# Substitutions in a minibinder against ribosomal RNA large subunit methyltransferase H

The target is ribosomal RNA large subunit methyltransferase H, a bacterial enzyme. Its site spans helices and loops that mix hydrophobic, polar and charged side chains.

Target sequence: MKINFVSIESSRPKWAETAFDSYKTKFNKSISVNWTGIKPISRNKNYSVSEVVKKESNLLASKVRQDNFVIALDKGGSELSTERFKVHFDNWISNSKDLSFIIGGPDGLSKALIEKSDFCWSLSNLTFPHSIVPVLALEQIYRVWSITQNHPYHK

Starting binder, 69 residues: GFEFDFDFLLSDDGSDDSIHFYQFRVMLYILLSAIENGETDDAVEFYKENKEQMIKLLEKFLEEEKAKQ

Folding the sequences together gives this model.
């Protein structure tokens, strides 16, 4: 099964890549994790914020396979405890689809892309620095997956 | 190593799970890993960028713990 992260990012700090890879390597051979970055559209006088968000959302959508289960990461989504996230995650993997997690730029995702997504997940009501979002999401995925594997990562 | 587990501060029954503590732990893991590897500039950059969120996450966790009293 493939778990794909697709994000709008201007740069990827070394600490973010190192942390993401540390969780990525904890999965067994049945799960492959990838993180793809797309450069943001320039915020200039020629584009409104809504036009930039629409263009960035279209770029994100272009990197997602049509047969994937799509999770939008957005503050307007469902806030989940680890227990409730596990219920959703187990249902997603039971459908034998690959997963794509999509992460917008500074101004978020378009409403159209969120509505087309299969699920909208809010990691927190806090505003996080952009580069940590994939790491926090992957940690939760690993945490709930480790429960299914009877791995002691989660008590 | 890079594996820090502070879950001993959480309840064992899962009803006391704290997403805020898990997120705080990830941030602490990143900071400590950068320091351990001698990546001082990365550690300072990470701390300056994330310290406010780390504080807020810990505050939310402490609020949750107080509500259990």
């Amino acid at each position: 099964m493939k778990i794909n992260f697709v994000s709008i990012e201007s740069s990827r700090p070394k600490w973010a890549e190192t942390a993401f890879d540390s969780y990525k390597t904890k999965f067994n051979k049945s799960i492959s994790v990838n993180w793809t970055g797309i450069k943001p559209i320039s915020r200039n006088k020629n584009y409104s914020v809504s036009e930039v968000v629409k263009k960035e959302s279209n770029l994100l959508a272009s990197k997602v396979r049509q047969d994937n289960f799509v999770i939008a990461l957005d503050k307007g989504g469902s806030e989940l405890s680890t227990e409730r996230f596990k219920v959703h995650f187990d249902n997603w993997i039971s459908n034998s689809k690959d997963l794509s997690f999509i992460i917008g730029g500074p101004d978020g995702l378009s409403k159209a892309l969120i509505e087309k997504s299969d699920f909208c997940w809010s990691l927190s009501n806090l505003t996080f620095p952009h580069s940590i979002v994939p790491v926090l999401a992957l940690e939760q995925i690993y945490r709930v997956w480790s429960i299914t594997q009877n791995h002691p990562y989660h008590k | 190593g890079f594996e820090f587990d502070f879950d001993f501060l959480l309840s064992d029954d899962g009803s006391d799970d704290s997403i805020h503590f898990y997120q705080f732990r990830v941030m602490l893991y990143i900071l400590l890993s950068a320091i351990e590897n001698g990546e001082t500039d990365d550690a300072v950059e990470f701390y300056k960028e994330n310290k406010e969120q780390m504080i807020k996450l810990l505050e939310k966790f402490l609020e949750e713990e107080k509500a259990k009293q």

Every structure and binding outcome here comes from computation, not experiment. Each round alters the running best, initially the starting binder, and substitutions carry forward only where stated. Residues are the binder's unless assigned to the target.

## Round 1: Ser15→Glu

Does Ser15→Glu make a better binder than the running best?

No, the two are predicted to be on par. Neither serine nor the longer, charged glutamate makes lasting contact with the target from this loop position.

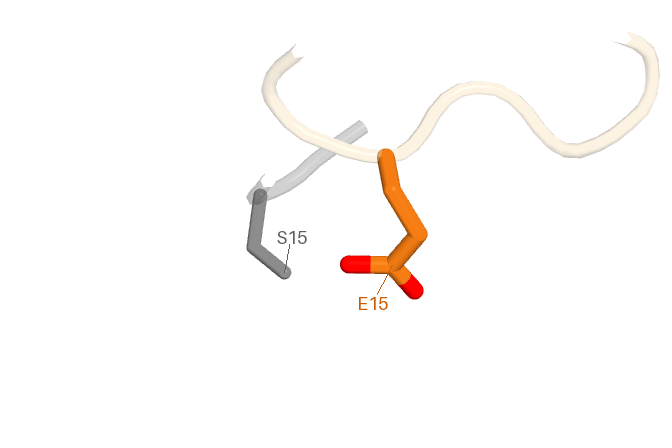
Ser15→Glu, with no target residue near enough to draw; close-ups show old side chains in gray, new ones in orange and target residues in blue. The close-ups each come from a single predicted structure, whose polar contacts are dashed; a bond that most other predictions lack is treated as absent in the text.

## Round 2: Asp12→Asn, Arg25→Ala, Phe46→Met

How should this variant rank against the running best?

Far below it in predicted binding. Beforehand, Phe46 in helix 2 rests against target Trp15 and Ile132, Arg25 in helix 1 lies near the like-charged target Arg143, and loop residue Asp12 has no stable partner. The variant cannot be placed reliably. Losing the aromatic ring may matter, but no substitution is isolated.

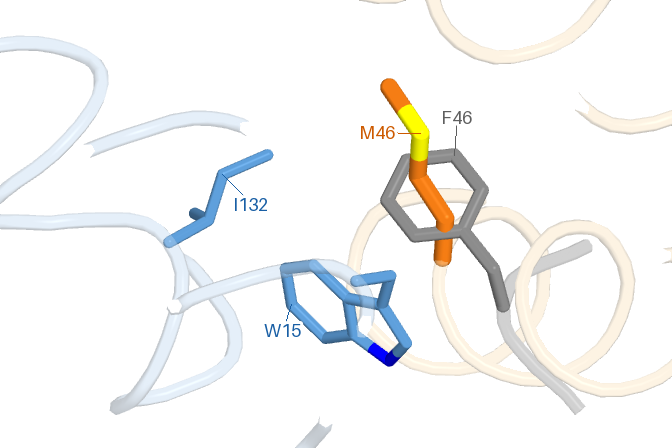
Phe46→Met, overlaid on the earlier design's pose, with target Trp15 and Ile132.

## Round 3: Tyr29→Trp

Is Tyr29→Trp expected to increase affinity?

Yes, an increase is expected. Tyrosine on helix 1 only grazes target Ser22, whereas tryptophan lies against target Ala19, Ser22 and Tyr23. Its larger ring system plausibly covers surface that tyrosine leaves exposed.

Elsewhere, Asp7 gains a salt bridge to target Lys26, and the backbones of Leu10 and Asp12 hydrogen-bond to target Arg143 and Tyr153, respectively, while Ile19 leaves target Gln140. Trp29 joins the running best.

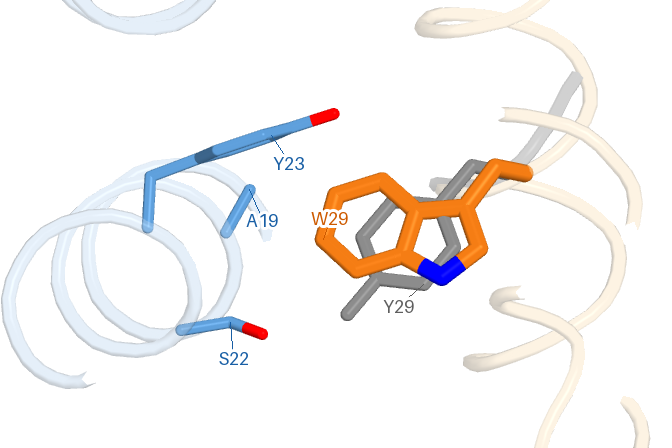
Tyr29→Trp with target Ala19, Ser22 and Tyr23.

## Round 4: Leu10→Val, Asn50→Glu, Gln53→Asn

What should these substitutions do to binding strength?

They are predicted to weaken it greatly. In helix 2, Asn53 keeps glutamine's contacts with target Thr127 and Phe128, and position 50 loses only glancing ones. In the loop, Val10 gives up target Tyr23, Leu9 takes over the bond to target Arg143, and the links to target Lys26 and the Tyr153 backbone disappear. This loop rearrangement may be the cost, though the substitutions cannot be separated.

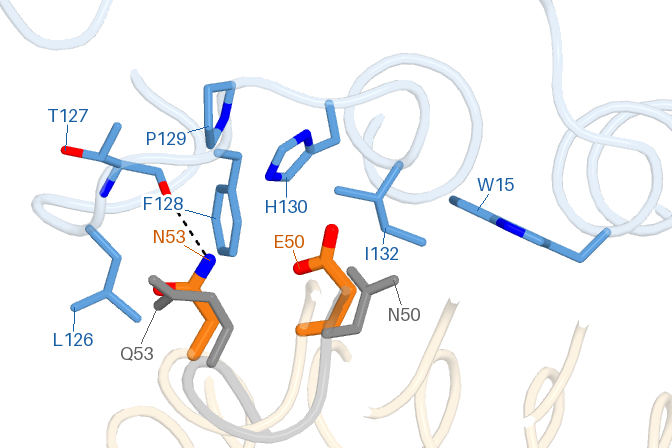
Gln53→Asn and Asn50→Glu with target Trp15, Thr127, Phe128, Pro129 and Ile132.

## Round 5: Lys60→Met

After Lys60→Met, does the binder hold the target more or less avidly?

Apparently neither; modelled binding looks unchanged. Both side chains reach from helix 2 to target Leu126, suggesting that removing the charge adds little here.

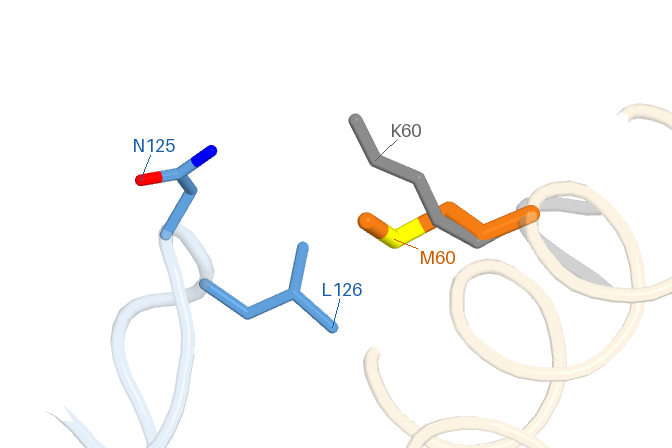
Lys60→Met with target Asn125 and Leu126.

## Round 6: Tyr22→Arg

Would Tyr22→Arg help or hurt the interaction?

Neither, by prediction. Tyrosine on helix 1 leans on target Arg143. Arginine keeps that contact, touches target Glu139 and hydrogen-bonds to target Thr82, while Asp12 gains a salt bridge to target Arg143. Repulsion between the arginines, and Ile19's departure from target Ser81 and Thr82, may cancel these gains.

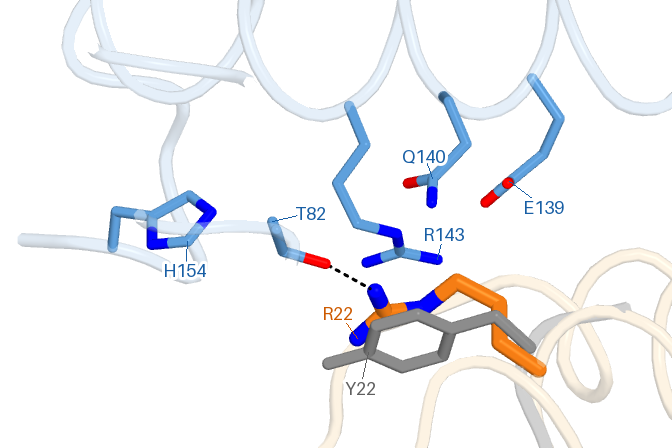
Tyr22→Arg with target Thr82, Glu139 and Arg143.

## Round 7: Met27→Gly

Is the Met27→Gly version a better binder than the running best?

No, it is predicted to be much poorer. Methionine nestles against target Phe128 and Ile132, and the variant has no dependable bound arrangement. Glycine probably empties this hydrophobic contact and may also loosen helix 1.

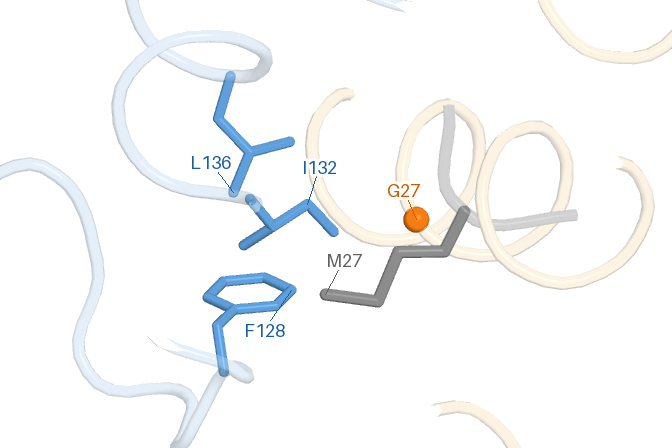
Met27→Gly with target Phe128, Ile132 and Leu136.

## Round 8: Tyr22→Leu

Where does Tyr22→Leu rank against the running best?

Level with it in computed binding. Leucine keeps contact with target Arg143 and adds target Glu139, so an aromatic ring seems unnecessary here.

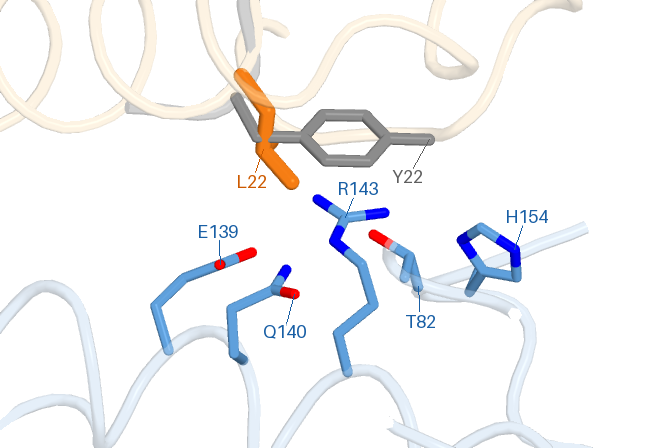
Tyr22→Leu with target Thr82, Glu139 and Arg143.

## Round 9: Asp17→Glu, Gln53→Ala, Leu57→Ala

Are these substitutions expected to raise affinity?

No, a large decrease is expected. In the running best, loop residue Asp17 hydrogen-bonds to target Thr82. On helix 2, Gln53 bonds to the target's Thr127 backbone, and Leu57 covers target Leu126 and Phe128. Alanines would shed side-chain contacts and glutamate could overreach, but the variant's placement is too uncertain to show which matters.

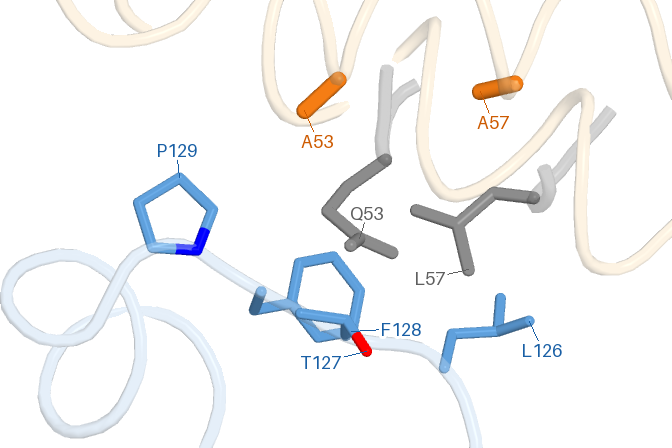
Gln53→Ala and Leu57→Ala with target Leu126, Thr127, Phe128 and Pro129.

## Round 10: Val26→Asn, Asp42→Glu, Glu45→Leu

What, if anything, should this combination do to binding strength?

It is predicted to weaken it sharply. Val26 in helix 1 sits against target Leu136 and Glu139. Asparagine stays there and hydrogen-bonds to target Tyr23. In helix 2, Glu42 adds bonds to the target backbone at Lys14 and Trp15, while position 45 remains peripheral.

Burying a polar amide beside leucine may cost more than the new bonds repay. Asp7 and Leu10 also lose contacts, so the cause remains uncertain.

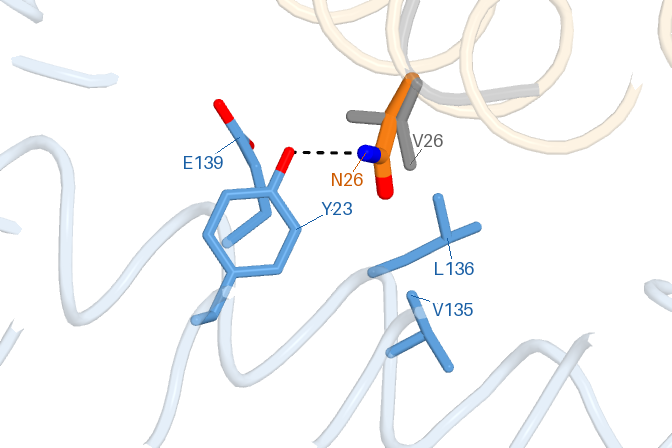
Val26→Asn with target Tyr23, Val135, Leu136 and Glu139.

## Round 11: Trp29→Val, Lys56→Met, Lys60→Tyr

Does this variant bind more or less avidly?

Less avidly, according to the prediction. Positions 56 and 60 in helix 2 still meet target Leu126, but the small valine loses tryptophan's hold on target Ala19, Ser22 and Tyr23. Round 3 makes that loss a plausible explanation, although it is not isolated here.

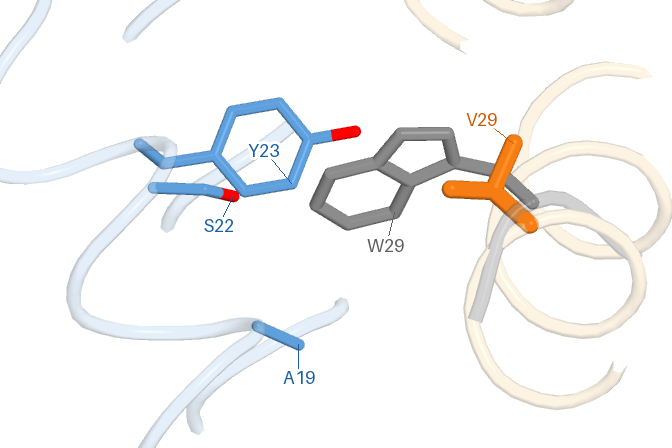
Trp29→Val with target Ala19, Ser22 and Tyr23.

## Round 12: Glu39→Gln, Glu45→Arg, Leu57→Ile

Would these substitutions help or hurt?

They are expected to hurt. Neutral Gln39 loses the loop glutamate's salt bridge to target Lys14. Arg45 settles against target Pro13, and Ile57 keeps leucine's partners. Asp7 also parts from target Lys26, and Leu10 from target Arg143 and Tyr153, so lost charge pairing may be only part of the explanation.

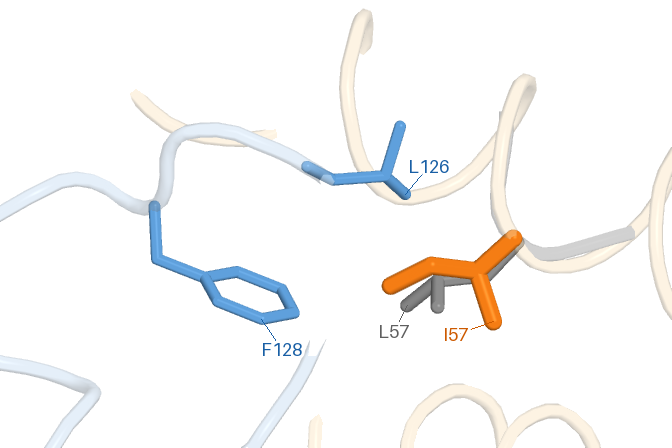
Leu57→Ile with target Leu126 and Phe128.

## Round 13: Gly14→Asn, Ser15→Glu, Tyr22→Gln

Is this version a better binder than the running best?

Yes, it is predicted to be better. Gln22 keeps tyrosine's contact with target Arg143 and hydrogen-bonds to target Thr82 and Gln140. Its neutral amide offers polar bonding without the repulsion arginine brings.

In the loop, Asn14 has no lasting partner and Glu15, which made no difference in round 1, only brushes target Lys155. Gln22 is thus the likeliest contributor, though untested alone. All three substitutions carry forward.

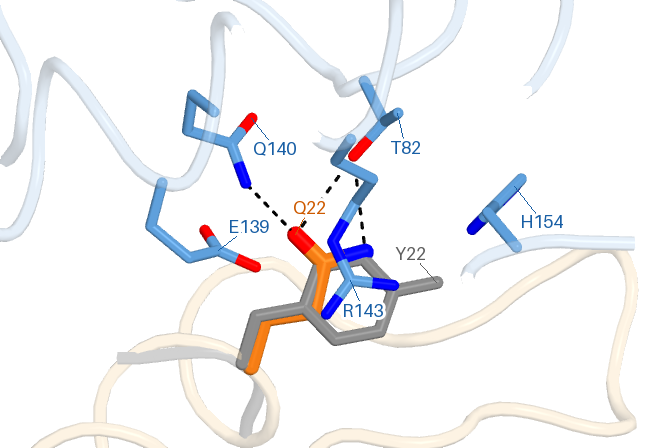
Tyr22→Gln with target Thr82, Gln140 and Arg143.

## Round 14: Asp42→Ser

How does Asp42→Ser rank against the running best?

About level in predicted binding. Aspartate contacts target Lys14 and Trp15 and bonds to the latter's backbone, while serine hardly reaches either. The contacts do not explain why this loss is tolerated.

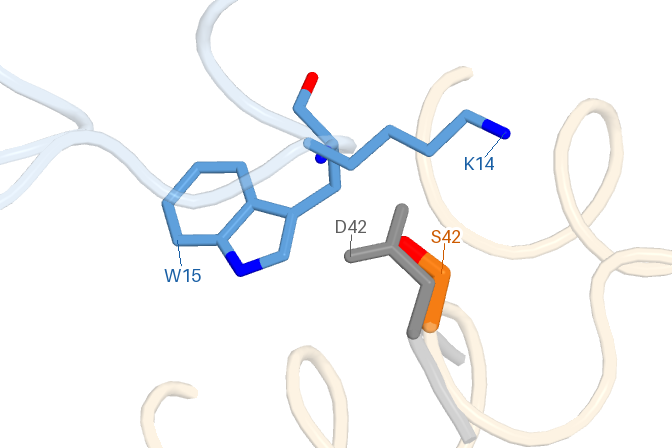
Asp42→Ser with target Lys14 and Trp15.

## Round 15: Glu45→Ser, Leu57→Ala, Lys60→Ala

Should these substitutions increase affinity?

No, little change is expected. Position 45 stays marginal, Ala57 loses target Phe128 and only skims target Leu126, and Ala60 loses contact. In possible compensation, His20 engages target Asn125 and Leu126, and Gln23 hydrogen-bonds to target Ser124. Tolerance of Ala57 here suggests that round 9's decline involves position 17 or 53, although the backgrounds differ.

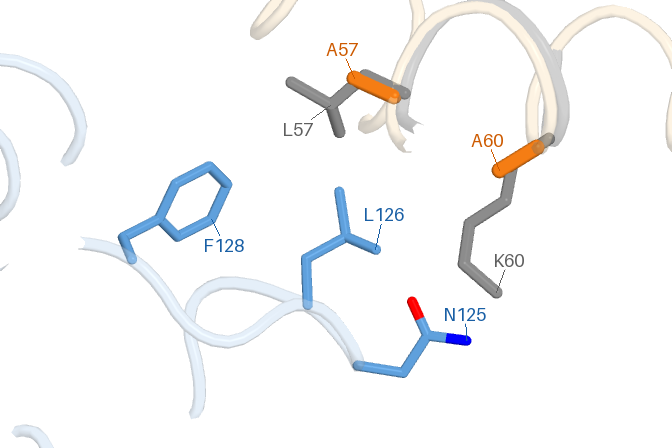
Leu57→Ala and Lys60→Ala with target Asn125, Leu126 and Phe128.

## Round 16: Asp12→Pro, Gln22→Arg, Lys60→Ala

What effect should this combination have on binding strength?

It is predicted to weaken it. Proline, lacking both charge and a backbone NH, loses Asp12's salt bridge to target Arg143 and its backbone bond to target Tyr153. Arg22 keeps the bond to target Thr82, drops the one to target Gln140 and brings positive charge beside target Arg143. Ala60 leaves target Leu126, a loss tolerated in round 15, so the other substitutions are likelier causes.

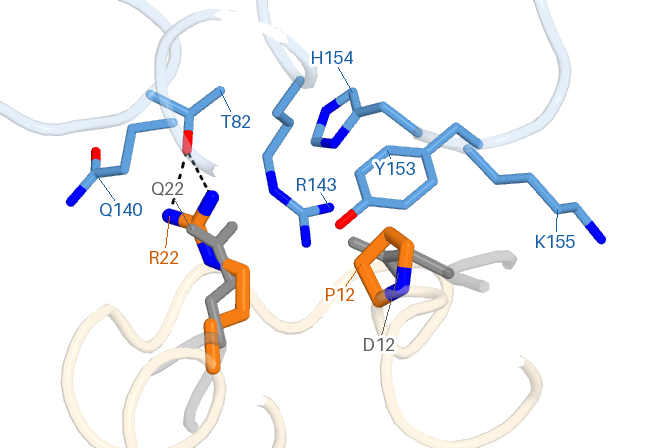
Gln22→Arg and Asp12→Pro with target Thr82, Gln140, Arg143 and Tyr153.

## The design with Gly14→Asn, Ser15→Glu, Tyr22→Gln and Tyr29→Trp

The best design overall comes from round 13 and is predicted to bind better than the starting binder, with a confidently modelled interface.

Final sequence: GFEFDFDFLLSDDNEDDSIHFQQFRVMLWILLSAIENGETDDAVEFYKENKEQMIKLLEKFLEEEKAKQ

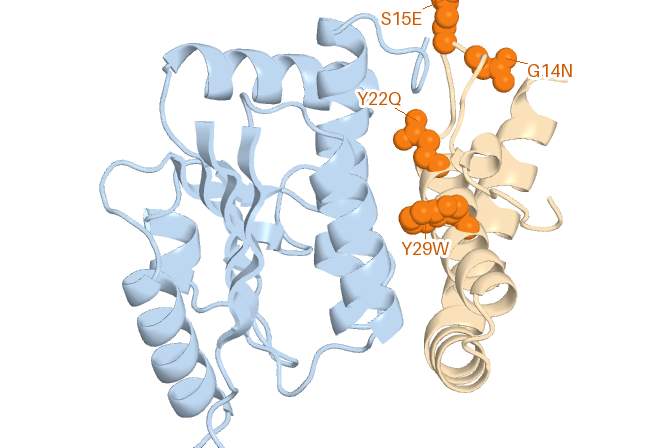
The final complex, with the target pale blue, the binder pale orange and side chains that differ from the start as orange spheres.

What does this target want from a binder? Along helix 1, the predictions favor a large aromatic at position 29 against target Ala19, Ser22 and Tyr23, and a substantial hydrophobic side chain at 27 against target Phe128 and Ile132. Combined substitutions suggest, less directly, a nonpolar residue at 26 and a neutral hydrogen-bonding one at 22.

Around that helix, they tentatively favor keeping Leu10, Asp17, Phe46 and Gln53, along with acidic residues at 7, 12 and 39 facing target Lys26, Arg143 and Lys14, respectively. Positions 15, 42 and 60 look more permissive, as do 45 and 57 in one combination.

The predictions argue against glycine at 27 and, less certainly, against a small residue at 29, a polar one at 26, or changes that pull the binder's loop away from target Lys26, Arg143 and Tyr153.